User: The target is a plasmid stabilization protein from Bacteroidota, possibly just one domain of it.

Target sequence: MALEIVWTKRAIAGFDNTIKYLEKNFTDKEVKRFVKQSTEFFELLKLYPEMLEKTEKQENVYRGPINKYTILTYRLVKKTNQIQLINIRSARRKPLKG

Starting nanobody, numbered sequentially along the chain: QVQLQESGGGSVQAGGSLKLSCAASGRTISDFAMGWFRQAPGQDREFVATIFSDGTTNYADSVKGRFTISRDNAKNTGYLQMNSLKPEDTAVYYCAALVDESGTLTDYKLYWGQGTQVTVSS

The predicted pose of the binder on its target:
């Protein structure tokens, strides 16, 4: 059974906030790159859901960088074949390299 | 159409080093994510490392600190530097590429190389 990416409201907000930050401070090129690279990560995650490090708190929750500028937290729920995106946030406060 | 060809495999004593190469053709590697996977006899293919189009890297815990993934966009080639090799690293190593076929982020295809054997003797 193929794994499904499931977006929580918090992860949607975090992804959207990152896009808005890039739109305000950078060009459309940086926005497109961020979306492409994030999508690349999510596609690979469906094949290899244990790529990132487990958190200290729960064995089924993982956290780490998905690109140069973004930290993802997600939960793997084997019972329902889901990867639940819990949080997406900036890894840095400085402008993105571009 | 993307074609991947691995090279650099071979036999080495435990503690030794090897550098694998993955030459891509058909498309420029800056357009896609690349990864290395390995498969030992009788086991499922296992994630080793990936490098995304933005240069971000991720590693399996079992290889962290020993392996380094990289790429050279000018040569259209990805690399896996493997140091401090252990007998449990023995496997066929596959290069993989994740390519957005349409350019619209809706049609991803995963391409595989033919594999290169790495054998680490104790």

Advisor: The structures and effects on binding that follow are computed estimates, not measurements.

User: The first round is F52V, in the binder's CDR2, where F52 rests against the target's E40, F41 and L44. Would predicted binding be unaffected?

Advisor: No, it would drop, so the starting sequence remains the working design. The variant cannot be placed reliably on the target. Valine is probably too short to fill the space the ring occupied.

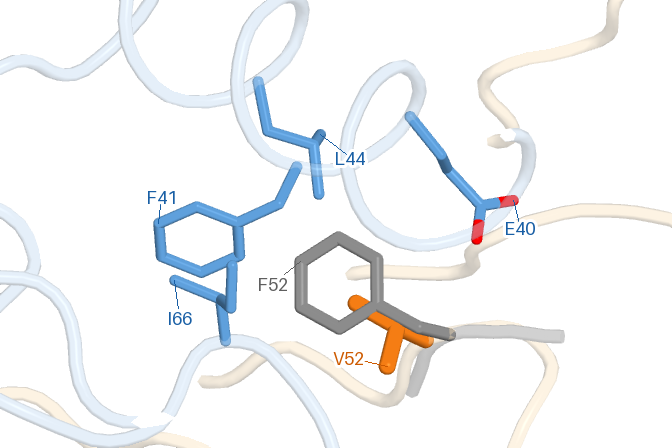
F52V beside the target's E40, F41, L44 and I66, with the old side chain gray, the new one orange and target residues blue. Each close-up shows one of several predicted models, with close polar atoms joined by dashes; the text counts only contacts that most of the models share.

User: What is the predicted outcome of F52W, a larger ring at the same spot?

Advisor: A reduction, and F52 stays. Again no trustworthy binding arrangement emerges. With smaller and larger residues both doing worse, the site may demand a particular shape.

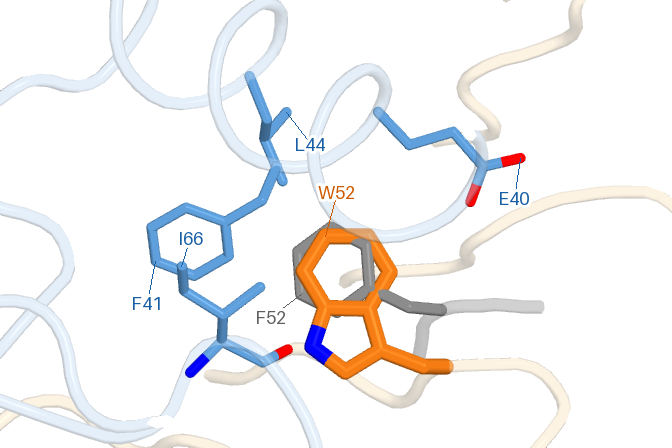
F52W with the target's E40, F41, L44 and I66.

User: In CDR3, Y108 lies against T39, E40 and E43 of the target's helix. Estimate whether Y108W improves, impairs or maintains binding.

Advisor: It likely improves predicted binding, and joins the working design. Tryptophan touches the same residues, so its broader ring presumably covers them better. Even glutamates offer nonpolar carbons for a ring to lie on.

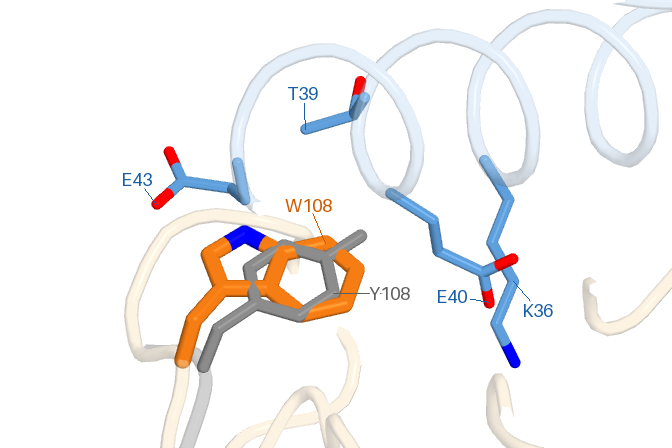
Y108W with the target's K36, T39, E40 and E43.

User: D54, in CDR2, now contacts the target's R33 and Q37. Does D54S compromise predicted binding?

Advisor: Yes, so D54 stays. Serine keeps Q37 but loses R33, while the binder's F47 and F52 lose the target's Y48 and Q37, respectively. A negative charge near the arginine may help hold the loop in place.

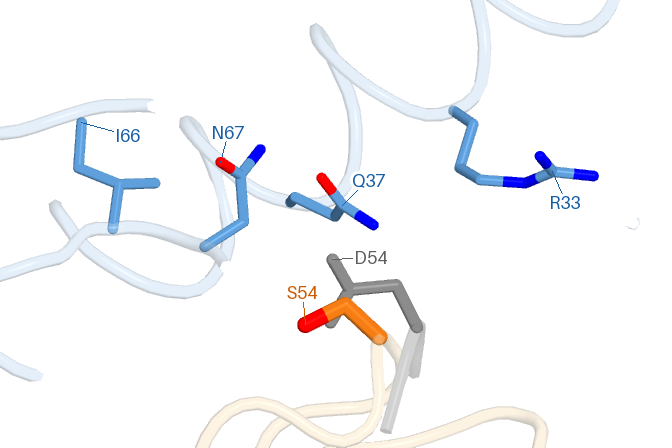
D54S with the target's R33, Q37, I66 and N67.

User: F52 currently touches the target's Q37, E40, F41 and L44. Is it true that F52E would leave modelled binding unchanged?

Advisor: No, it would fall sharply, and the edit is dropped. No dependable complex is predicted. Glutamate would bring a charge against hydrophobic residues and close to the target's negative E40, both probably costly.

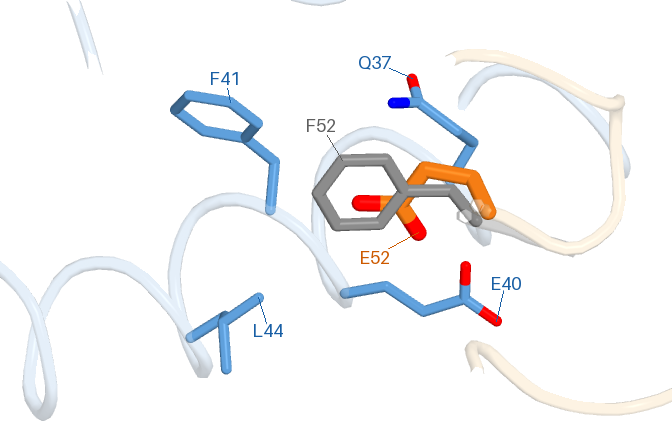
F52E laid onto the earlier design's pose, with the target's Q37, E40, F41 and L44.

User: L98, in CDR3, meets the target's E40, E43 and L44. What is the expected result of L98V?

Advisor: A large reduction, so leucine stays. Valine reaches only L44. The binder's T50, F52 and D54 also lose the target's L44, Q37 and R33, respectively, suggesting that leucine's length helps seat the neighboring loop too.

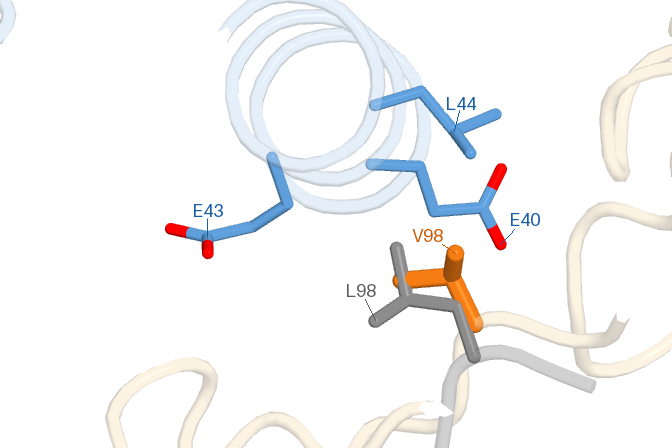
L98V with the target's E40, E43 and L44.

User: T56, in CDR2, only grazes the target's Q37, I66 and N67. Should T56F improve, impair or maintain predicted binding?

Advisor: It likely improves it, and is carried forward. The ring settles against P65, I66 and N67 on a target strand, apparently covering a surface that threonine could hardly reach.

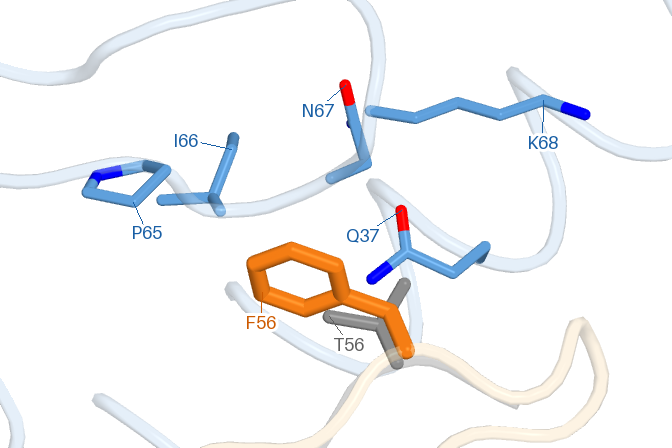
T56F with the target's Q37, P65, I66, N67 and K68.

User: Nearby, the binder's N58 brushes the target's F41, M51 and L52. Does N58L compromise predicted binding relative to the working design?

Advisor: No, it is an improvement, and it is kept. Leucine nestles against those same residues, and a nonpolar side chain plausibly suits this hydrophobic patch better than an amide. The binder's F56 also gains the target's K68, though F52 loses L44.

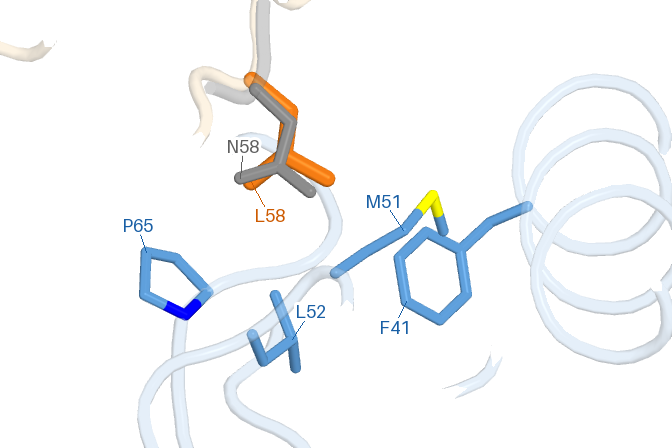
N58L with the target's F41, M51, L52 and P65.

User: F56 now spans the target's P65, I66, N67 and K68. Would F56L leave predicted binding as it is?

Advisor: No, it would drop steeply, so F56 stays. Leucine holds only I66. Elsewhere contacts are both gained and lost, with the binder's L98 leaving the target's E40. Since threonine also does worse, this surface seems to need a broad, flat side chain, beyond mere hydrophobicity.

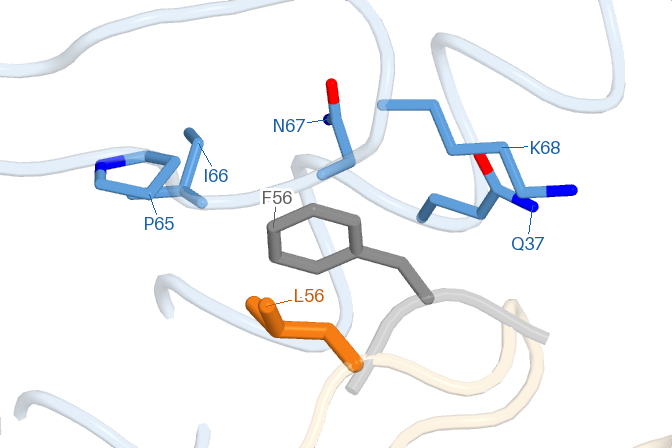
F56L with the target's Q37, P65, I66, N67 and K68.

User: L105, in CDR3, leans on the target's V35 and K36. What is the predicted outcome of L105H?

Advisor: A reduction, and L105 is retained. Histidine keeps K36 but trades V35 for T39, and the binder's F56 loses the target's K68. The more polar ring is probably a poorer partner for valine.

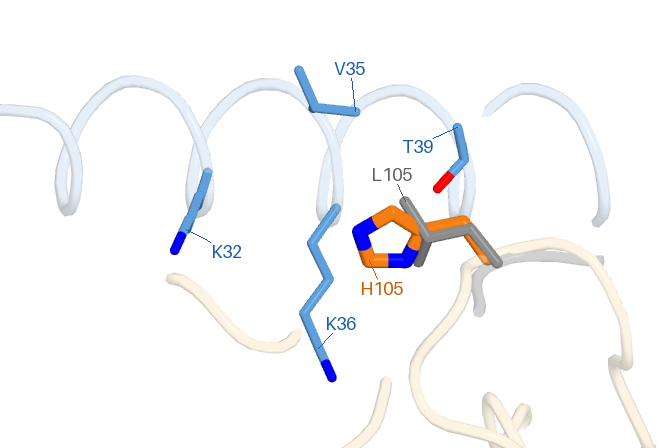
L105H with the target's K32, V35, K36 and T39.

User: Y59, in CDR2, makes only glancing contact with the target's M51. Estimate whether Y59S improves, impairs or maintains binding.

Advisor: It likely maintains predicted binding, and with no gain it is not adopted. Serine has no consistent contact with the target, so the tyrosine apparently contributes little there.

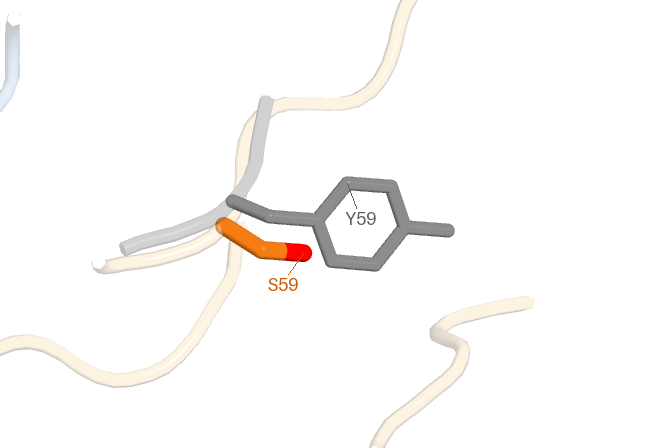
Y59S, with no target residue close enough to be drawn.

User: L110, in CDR3, now just skims the target's L47. Does L110M compromise modelled binding?

Advisor: No, it roughly matches the working design, which keeps L110. Methionine lightly touches L44, L47 and Y48, and the binder's F52 regains the target's L44. Such loose contact probably adds too little to matter.

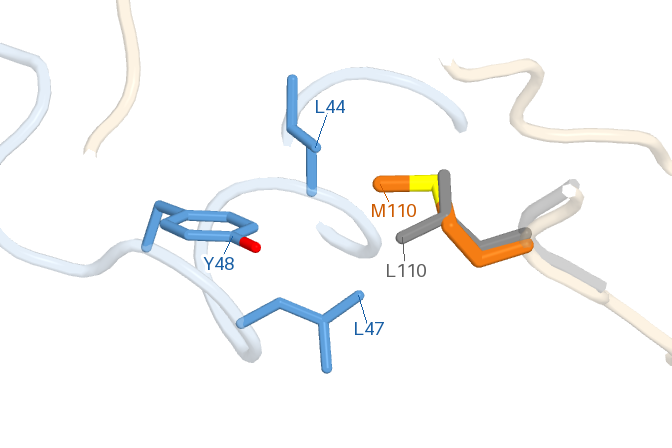
L110M with the target's L44, L47 and Y48.

User: F32, in CDR1, hardly touches the target's E40. Is it true that F32V would leave predicted binding unaffected?

Advisor: Yes, essentially unaffected, and it is not carried forward. Valine is just as marginal against E40. The binder's D31 gains a salt bridge to the target's K36, and F52 regains L44, without a net benefit. The ring at 32 seems unimportant to the interface.

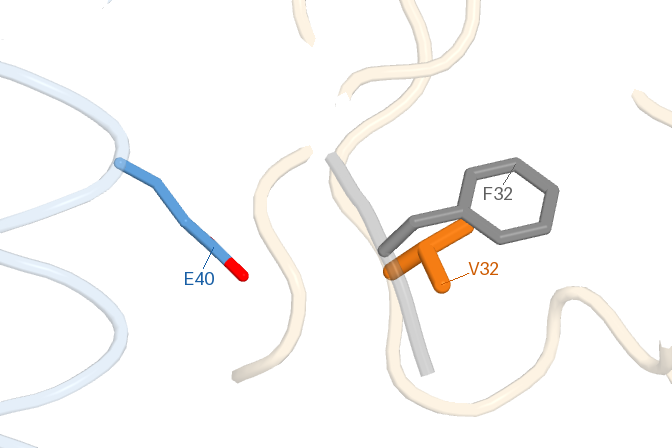
F32V with the target's E40.

User: In the working design, F52 sits against the target's Q37, E40 and F41. What is the expected outcome of F52Y?

Advisor: A large reduction, so it is rejected. Tyrosine hydrogen-bonds to the backbone of the target's I66 and touches Q37 and N67, but leaves E40 and F41. The binder's S53 loses its backbone hydrogen bond to E40, and A33 and T50 lose contacts too. Accommodating the hydroxyl may pull the loop off its seat.

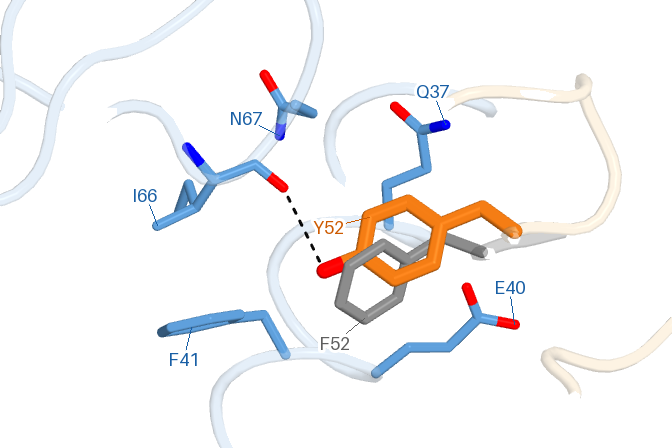
F52Y with the target's Q37, E40, F41, I66 and N67.

User: Would F52H, replacing that same ring, improve, impair or maintain predicted binding?

Advisor: It likely impairs it severely, and F52 stays. Histidine also bonds to the target's I66 backbone, keeping F41 but losing Q37 and E40. The binder's S53 again loses its backbone bond, and L58 loses the target's M51. A new hydrogen bond apparently cannot repay the disturbed fit.

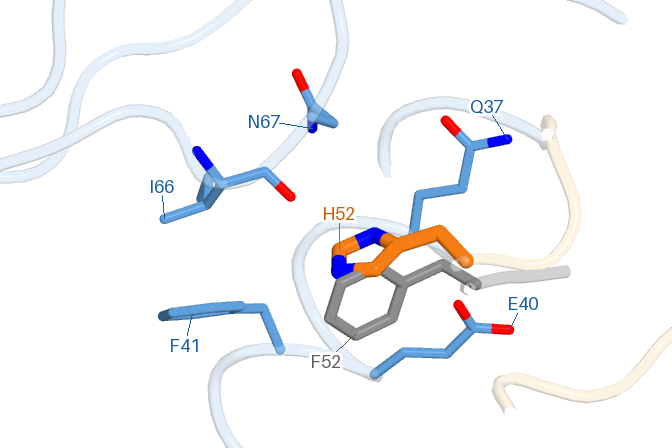
F52H with the target's Q37, E40, F41, I66 and N67.

User: With W108, F56 and L58 now present, does F52W compromise predicted binding?

Advisor: Yes, greatly, so it is discarded. Tryptophan keeps phenylalanine's partners and adds the target's L44, and the binder's A33 and D54 gain hydrogen bonds. Yet S53 loses its backbone bond to the target's E40 and T50 loses L44, as with tyrosine and histidine. The bulkier ring probably displaces its neighbors.

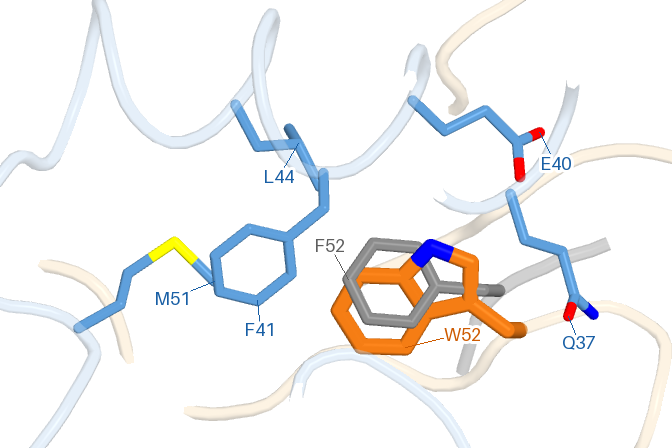
F52W with the target's Q37, E40, F41, L44 and M51.

User: The binder's L110 still only grazes the target's L47. Would L110Y leave predicted binding unchanged?

Advisor: Yes, essentially, so L110 remains. Tyrosine sits more firmly on L47, and the binder's F52 regains the target's L44, while F56 loses K68 and D61 loses its packing against E53. These shifts may cancel, or, as methionine also suggests, the position may matter little.

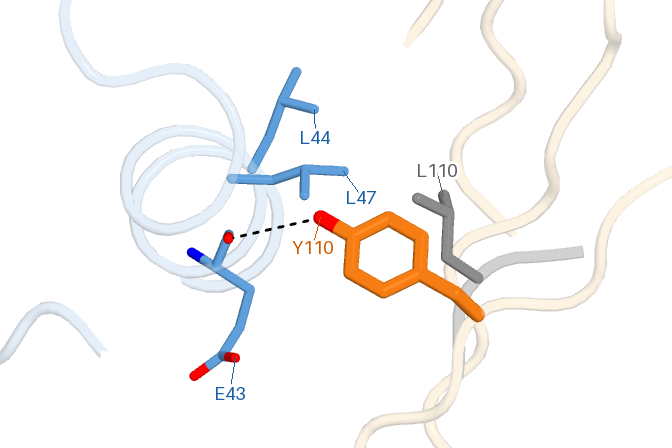
L110Y with the target's E43, L44 and L47.

User: Which design is best overall?

Advisor: The one carrying T56F/N58L/Y108W. It is predicted to bind far better than the start, with a confidently modelled interface.

Final sequence: QVQLQESGGGSVQAGGSLKLSCAASGRTISDFAMGWFRQAPGQDREFVATIFSDGFTLYADSVKGRFTISRDNAKNTGYLQMNSLKPEDTAVYYCAALVDESGTLTDWKLYWGQGTQVTVSS

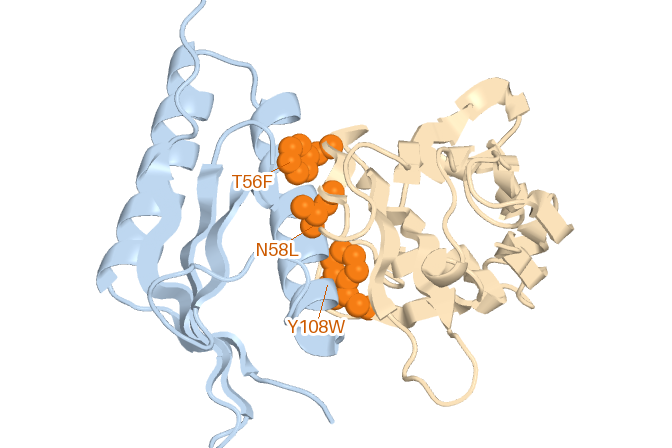
The final complex, with the target pale blue, the binder pale orange and side chains that differ from the start as orange spheres.

User: What does this target want from a binder?

Advisor: The predictions favor closely fitted, mostly nonpolar side chains over the helix around the target's E40 and the neighboring strand and loop. In CDR2, that means phenylalanine at 52 against the target's Q37, E40 and F41, phenylalanine at 56 over P65 to K68, and leucine at 58 on F41, M51 and L52. In CDR3, it means leucine at 98 against the target's E40 and L44, leucine at 105 on V35 and K36, and tryptophan at 108 across T39, E40 and E43.

Among polar residues, aspartate is preferred to serine at 54, near the target's R33. The modelled interface also has hydrogen bonds from the binder's S53 to the target's E40 and a salt bridge from the binder's K64 to the target's E53, though neither binder residue is edited.

Binder positions 32, 59 and 110 tolerate the substitutions tried, with no gain. The predictions argue against replacing F52, shrinking 56 or 98, putting polar residues at 58 or 105, and accepting a new hydrogen bond at the cost of the surrounding fit.